# Nanobody variants against a Pasteurellaceae DUF1436 family protein

The starting design was a 121-residue nanobody modelled against a DUF1436 family protein from Pasteurellaceae. All structures and outcomes here were computed rather than measured, so real binding may differ.

Target sequence: MSKSKNILIRKNKDVIVITYFLQGLLSMSDPEQKPIFLPVDVDDKVLGESVKEALLKSREIPLDEFYKIFNSGEVQLFSKKIEQQLQEHFGYKSRKAIYNTMDFLSVDMEEVFSIVPNHQDSLDGYTAVKKKDGTAIEFEYSLEISDEELGMKIREAFKYCTSIYRK

Starting nanobody, numbered sequentially rather than by an antibody scheme: EVQLVESGGGLVQPGGSLRLSCAASGFTFKIHGDYWVRQAPGKGLEWVSLIDAKNGRIKYPDSVKGRFTISRDNAKNTLYLQMNSLRPEDTAVYYCAKLVRRTDDEKTEYRGQGTLVTVSS

Structure prediction before any mutation:
């Protein structure tokens, strides 16, 4: 059974959103934990602290609980509520306006912090950015990394993100 | 029509090997994961291997790590599970499955009918 804790960090031109994940068969959003919303210019120390907090609150679930939550539709409803909040707060006219400038980072914590920049392949869909050999780009850091340095590394990793909506 | 068809199950002695196959057809959806799950008699479902389509990672639980290998032949649209050093506790019905995205809002699982593996003297 996988023991890694994991989260998703999304950043567009207006906001950073940190989502807690459940670690079941596959990762999915935890519909019982509200995302952390941060300004894009948040201090590196606060960013790193928020990422560590979210990872600590990430949890593993058994396969039967995964299927129960997966089949309930709660994760889809949770995602729609976040989009509605963003549309209301920032005045986006469409889902596309939310996602056009969005970058996606996966962050795992097991024996190290692992940061994986993603390629946006649909509005809210993403996959790991691949190296020439087909493996994911992955940055690893000691669990003893400071909050400020982790925040800096998160910002650096966003520079590797790609999207079908941007050159 | 979407189909997943498992094969390769059977009776094998402890320490033996089997290779399970899962032929897929009719899938036009974006795949999020390819995996095998099993159900032992009187027990719940247990995952035994998976390929995460988002990051390409392959995962195994400790109970099978080092003994089982998942692989995929894209040309044949077939998922495999190579099972080595089989033990009586590996006795189960094995299912292949795909987690797919049908629409932006809807993800679903397709699962085959299963193939029985019995490990016994």
């Amino acid at each position: 059974m996988s023991k890694s804790k994991n989260i998703l960090i999304r950043k567009n031109k207006d906001v950073i959103v940190i989502t807690y994940f459940l670690q079941g068969l596959l990762s999915m959003s935890d519909p019982e934990q509200k995302p952390i919303f941060l300004p894009v210019d948040v201090d590196d120390k606060v960013l790193g602290e928020s990422v560590k907090e979210a990872l600590l609150k990430s949890r593993e679930i058994p396969l039967d609980e995964f299927y129960k939550i997966f089949n309930s539709g709660e994760v889809q409803l949770f995602s729609k509520k976040i989009e509605q909040q963003l549309q209301e707060h920032f005045g986006y006219k469409s889902r596309k306006a939310i996602y056009n400038t969005m970058d996606f980072l996966s962050v795992d914590m097991e024996e190290v912090f692992s940061i994986v920049p993603n390629h946006q392949d649909s509005l809210d869909g993403y996959t790991a950015v691949k190296k020439k050999d087909g493996t994911a780009i992955e940055f690893e850091y000691s669990l003893e990394i400071s909050d400020e340095e982790l925040g800096m590394k998160i910002r650096e990793a966003f520079k590797y993100c790609t999207s079908i909506y941007r050159k | 029509e979407v189909q997943l068809v498992e094969s390769g199950g059977g009776l094998v002695q402890p320490g033996g090997s089997l290779r399970l196959s899962c032929a897929a057809s009719g899938f036009t959806f974006k795949i999020h994961g390819d995996y095998w799950v099993r159900q032992a008699p009187g027990k719940g479902l247990e995952w035994v291997s998976l390929i995460d389509a988002k990051n390409g990672r392959i995962k195994y639980p400790d109970s099978v790590k080092g003994r089982f290998t998942i692989s995929r032949d894209n040309a044949k649209n077939t998922l495999y599970l190579q099972m080595n050093s089989l033990r009586p506790e590996d006795t189960a019905v094995y299912y292949c499955a795909k987690l797919v995205r049908r629409t932006d809002d809807e993800k679903t699982e397709y699962r085959g009918q299963g193939t029985l593996v019995t490990v016994s003297s």

The binder's Y35 and W47 rested on target L25, while its L50, D52 and L99 gathered around target L26. In CDR3, L99, K107 and E109 met the target helix carrying Y67 and F70. Binder K30, R57, R101 and D104 formed salt bridges with target D121, D108, D124 and R95, respectively.

## E109I

With E109I, the binder was predicted to rank far below the starting design, which stayed the running best. This CDR3 glutamate had lain against target Y67 and hydrogen-bonded to it. An isoleucine side chain cannot make that bond, a plausible cause, but the mutant could not be placed reliably enough to read its contacts.

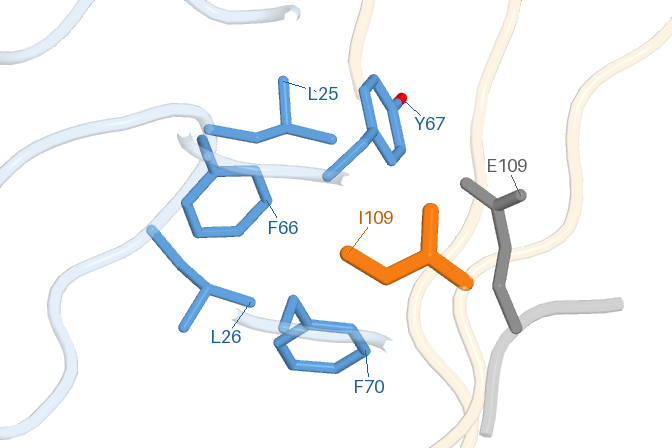
E109I near target L25, L26, F66, Y67 and F70, with the old side chain gray, the new one orange and target residues blue. In every panel, a dashed line is a polar contact in that particular model; the text counts only contacts that most of the models share.

## G33L, L99I and R101A

The modelled interaction of the G33L, L99I and R101A mutant gained strength over the running best. In CDR1, G33 had only grazed target L26, whereas leucine covered L25 and L26. In CDR3, I99 kept target L26 and F70 and added F66, while A101 gave up the salt bridge to target D124. Binder Y35 also gained a hydrogen bond to target Y67. Fuller hydrophobic packing probably outweighed the lost charge pair, and all three edits were carried forward.

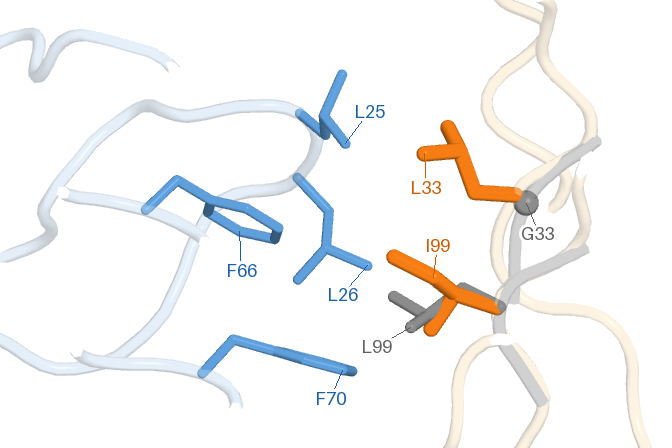
L99I and G33L beside target L25, L26, F66 and F70.

## A101R

A101R seemed to help predicted binding and was kept. Alanine had found no lasting partner, while the restored arginine paired with target D121 rather than D124. A positive charge apparently suited this acidic stretch, which suggests that the preceding gain came from G33L, L99I or both.

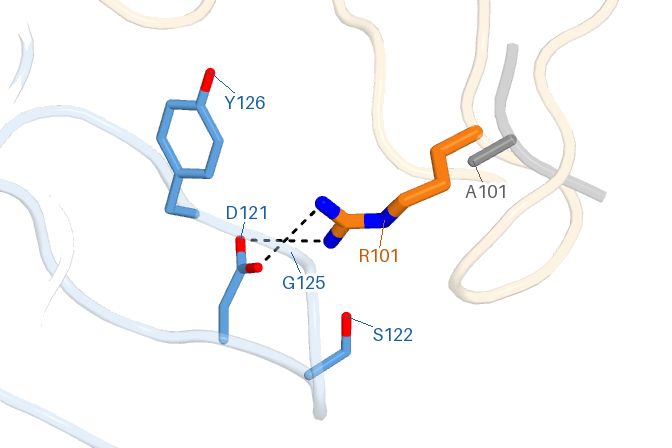
A101R beside target D121, S122, G125 and Y126.

## H32L

With H32L, the binder was predicted to rank above the running best and replaced it. Both side chains at this CDR1 position leaned on target L26, so the contacts alone do not explain the gain. Leucine may simply match a nonpolar neighbour better than histidine does.

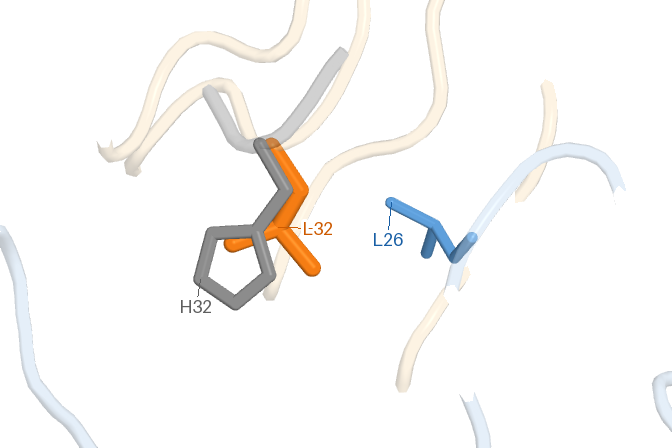
H32L beside target L26.

## D52K

The computed interaction of the D52K mutant lost strength against the running best. By this stage D52, in CDR2, had no persistent target contact. Lysine only brushed target L25, and binder K54 gained contact with target T127. These changes do not account for the loss, though reversing the charge may have unsettled the loop.

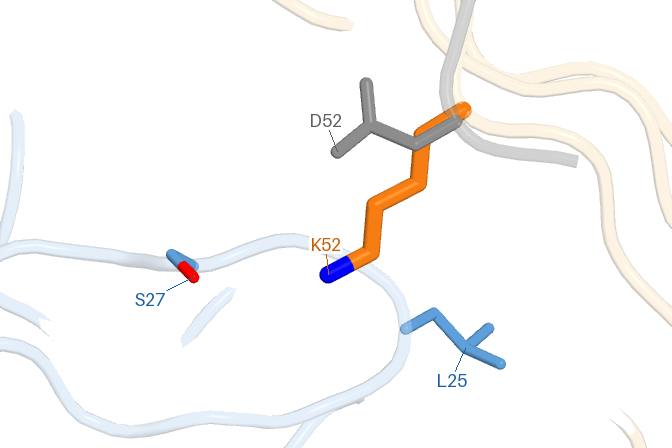
D52K near target L25 and S27.

## I99W

I99W appeared to hurt predicted binding. Tryptophan kept isoleucine's contacts with target L26, F66 and F70 and also reached Y67. Its large ring probably fitted this hydrophobic site less comfortably: touching more residues need not mean packing better.

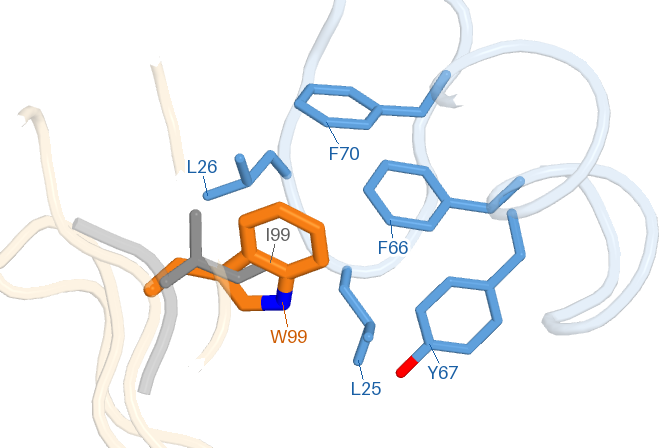
I99W among target L25, L26, F66, Y67 and F70.

## K54D and D105R

With K54D and D105R, the binder ranked above the running best in the predictions, and both edits were carried forward. In CDR2, K54 had lain against target Y126 and bonded through its backbone to T127 and A128. Aspartate rested on T127, hydrogen-bonded to the A128 backbone and formed a salt bridge with target K130.

In CDR3, D105 had sat near the like charge of target D124. Arginine instead paired with target E83, although it lay against the positive K80 and R95. Elsewhere, binder D104 gained a bond to the target D124 backbone, while binder K30 and R57 lost their salt bridges. Better charge matching is plausible at both edited sites, but neither edit was tested alone.

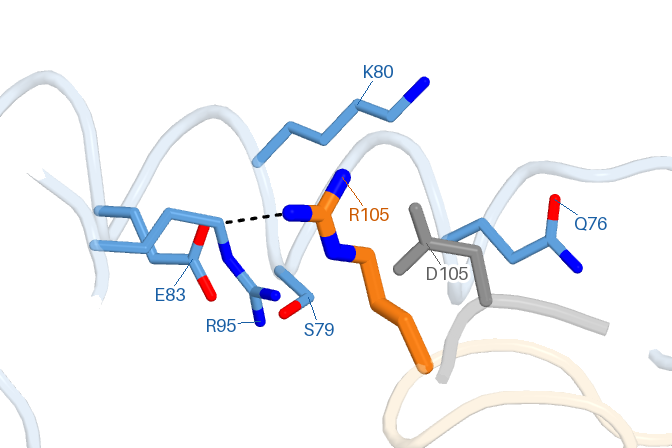
D105R beside target Q76, S79, K80, E83 and R95.

## L50E, R57K and R105Y

The modelled interaction of the L50E, R57K and R105Y mutant was much weaker than that of the running best. In CDR2, where L50 and R57 had been making little or no contact, E50 paired with target K3, and K57 with target D108 and E138. Y105 exchanged the salt bridge to target E83 for hydrogen bonds and broad helix contact. However, binder D54 lost bonds to target A128 and K130, and binder D104 its bond to the D124 backbone. The new contacts may have come at the expense of better ones.

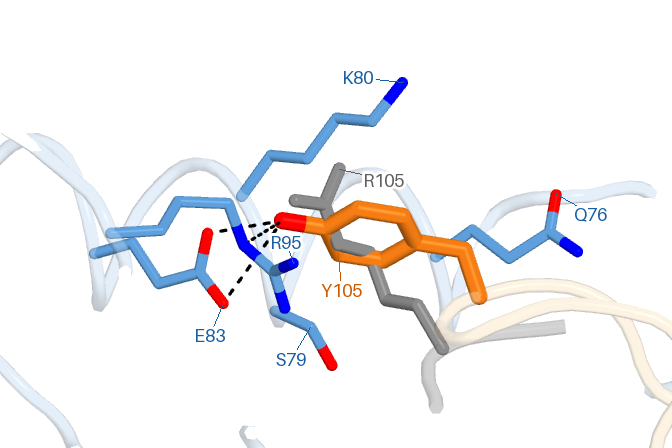
R105Y beside target Q76, S79, K80, E83 and R95.

## T108W

T108W seemed to hurt predicted binding badly. This CDR3 threonine had only skimmed target F70, whereas tryptophan lay on target L25 and L26 with the nanobody docked differently. The original arrangement probably had no room for the ring.

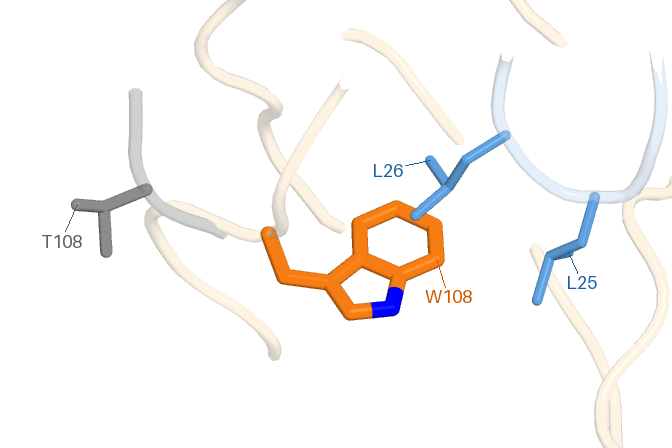
T108W near target L25 and L26, with the old binder laid onto the new pose.

## L33I and E109R

With L33I and E109R, the binder was expected to rank below the running best. I33 kept target L25 but lost L26. R109 still touched target Y67 without hydrogen-bonding to it, and binder R111 also lost its bond to that tyrosine. Either edit could have been responsible.

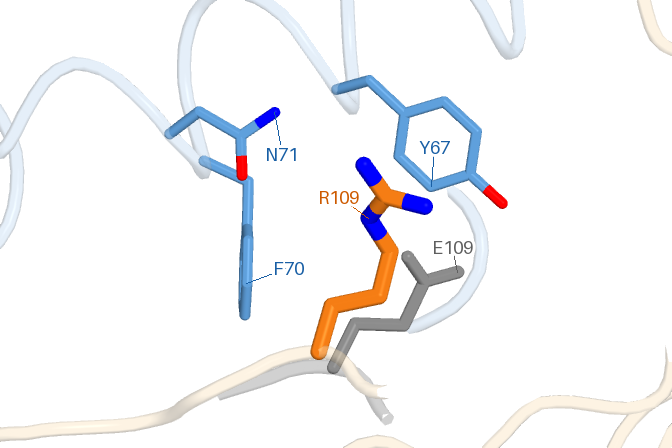
E109R beside target Y67, F70 and N71.

## L33D and D104S

The computed interaction of the L33D and D104S mutant lost much strength against the running best, and no dependable docking emerged. L33 had covered target L25 and L26, and D104 had paired with target R95. Placing a charge against leucines and removing a salt bridge could both have been costly.

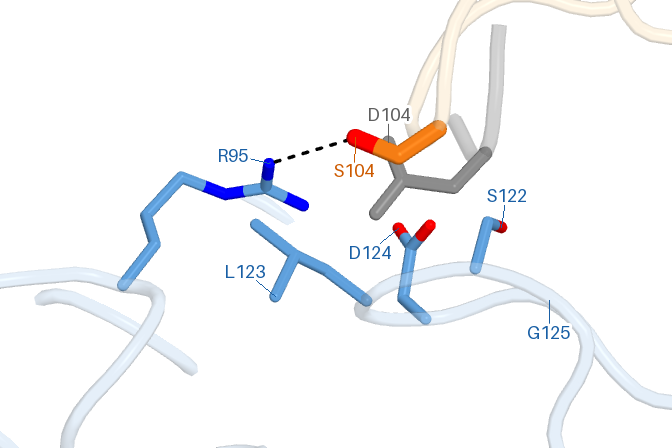
D104S near target R95, S122, L123, D124 and G125.

## D54R, K107M and E109F

Together, D54R, K107M and E109F appeared to harm predicted binding severely. R54 bonded to target Y126 but gave up the salt bridge to K130. M107 stayed on target F70, as lysine had. F109 touched target Y67 and F70, but the hydrogen bonds to Y67 from binder positions 109 and 111 disappeared. Added packing and renewed salt bridges from binder K30 and R57 apparently could not compensate.

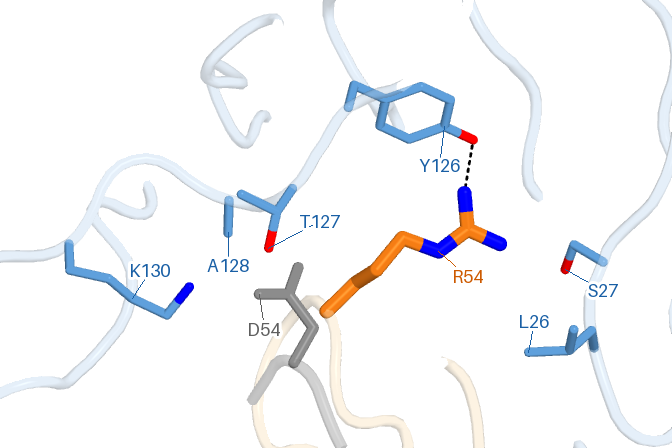
D54R near target Y126, T127, A128 and K130.

## Y35W and R57K

With Y35W and R57K, the binder was predicted to fall below the running best. W35 kept target L25 and touched Y67, but lacked tyrosine's hydrogen bond to it. Neither residue at binder position 57 engaged the target steadily, so the bulkier ring is the likelier, though unproven, cause.

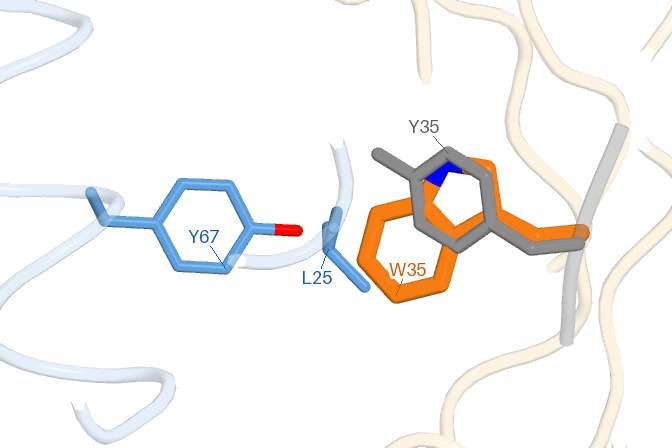
Y35W beside target L25 and Y67.

## Y35M

The modelled interaction of the Y35M mutant weakened sharply against the running best. Methionine still reached target L25 but made no bond to Y67. The nanobody shifted, taking its L32 and L33 off target L26 and its I99 off L25. The rigid ring may have braced this whole hydrophobic cluster.

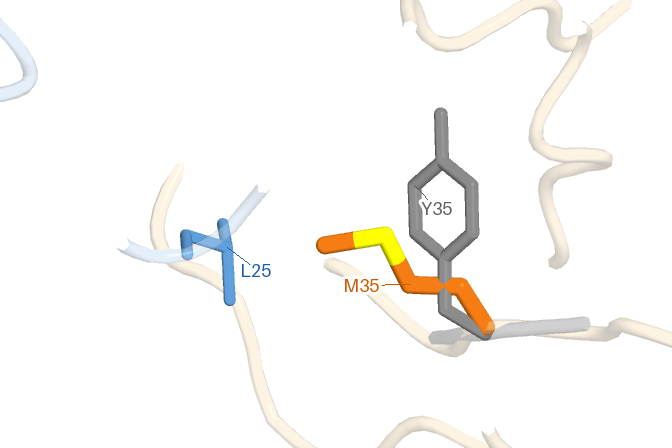
Y35M near target L25, with the old binder laid onto the new pose.

## E106S

E106S seemed very damaging to predicted binding. This CDR3 glutamate had rested against target Q76, which the shorter serine scarcely reached. Binder D104 also lost its links to target R95 and D124, and I99 left target L25. Although new polar contacts formed elsewhere, the result suggests that E106 helped hold CDR3 in position.

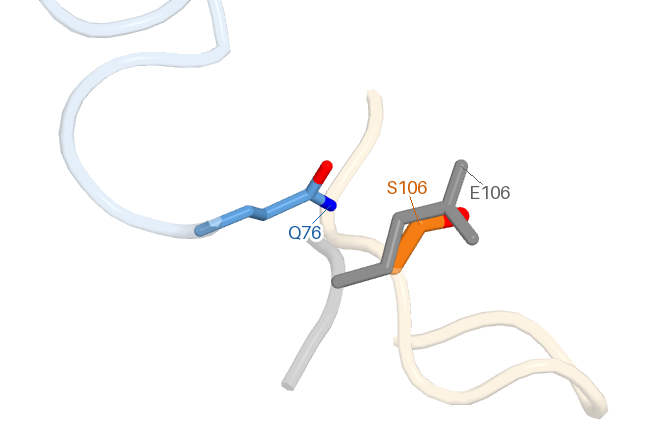
E106S beside target Q76.

## L33I and D104F

With L33I and D104F, the binder was predicted to rank far below the running best. I33 again lost target L26. F104 lay on target S122 and D124, without aspartate's salt bridge to R95 or its hydrogen bond to the D124 backbone. Those polar losses probably mattered, though the edits were not separated.

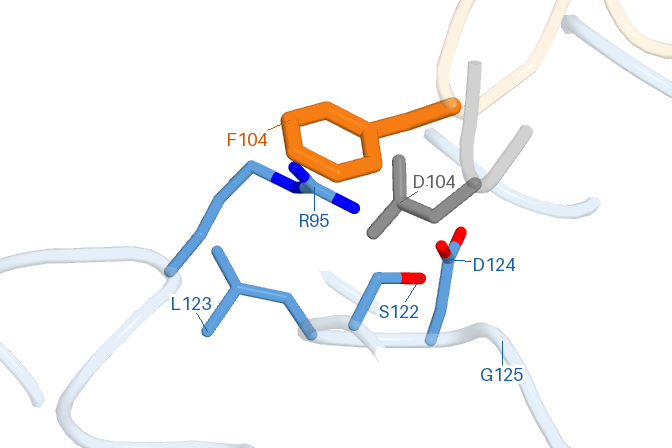
D104F near target R95, S122, L123, D124 and G125.

## Y35F

The computed interaction of the Y35F mutant roughly kept the strength of the running best, which was retained. Phenylalanine stayed on target L25 but could not hydrogen-bond to Y67. Read beside the methionine and tryptophan mutants, this suggests that a ring of this size mattered more than the hydroxyl.

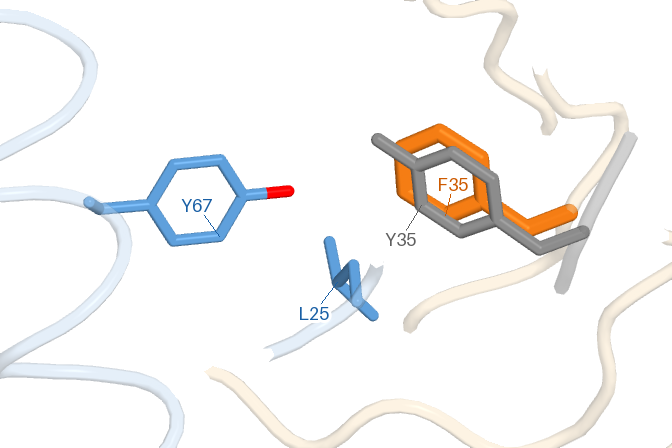
Y35F beside target L25 and Y67.

## The design with H32L, G33L, K54D, L99I and D105R

The overall best design carried these five edits. It was predicted to rank far above the start, with a confidently modelled interface.

Final sequence: EVQLVESGGGLVQPGGSLRLSCAASGFTFKILLDYWVRQAPGKGLEWVSLIDADNGRIKYPDSVKGRFTISRDNAKNTLYLQMNSLRPEDTAVYYCAKIVRRTDREKTEYRGQGTLVTVSS

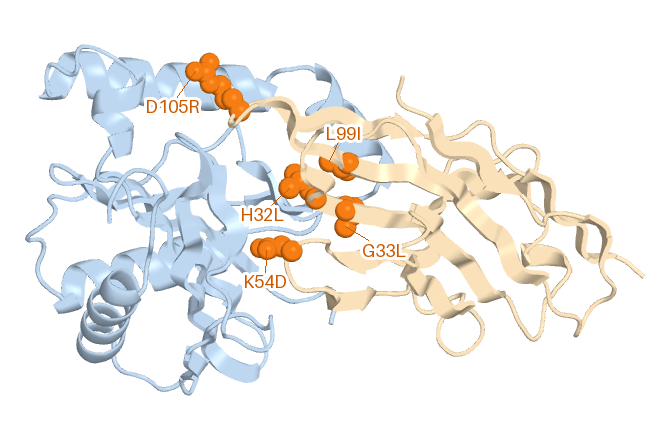
The final complex, with the target pale blue, the binder pale orange and side chains that differ from the start as orange spheres.

## What this target wants from a binder

The predictions favored close hydrophobic cover of target L25, L26, F66 and F70. The binder supplied it with leucines at 32 and 33, isoleucine at 99 and tyrosine or phenylalanine at 35.

Around that patch, they favored matched polar partners: binder E109 with target Y67, R101 with D121, and E106 with Q76. Binder D54, D104 and R105 paired with target K130, R95 and E83, although support for those positions came only from combined edits.

The predictions disfavored tryptophan at binder positions 99 and 108, lysine at 52, methionine at 35, serine at 106 and every mutant that replaced L33, D104 or E109. They rewarded side chains of fitting size and charge, and extra contacts often failed to help when established ones were lost.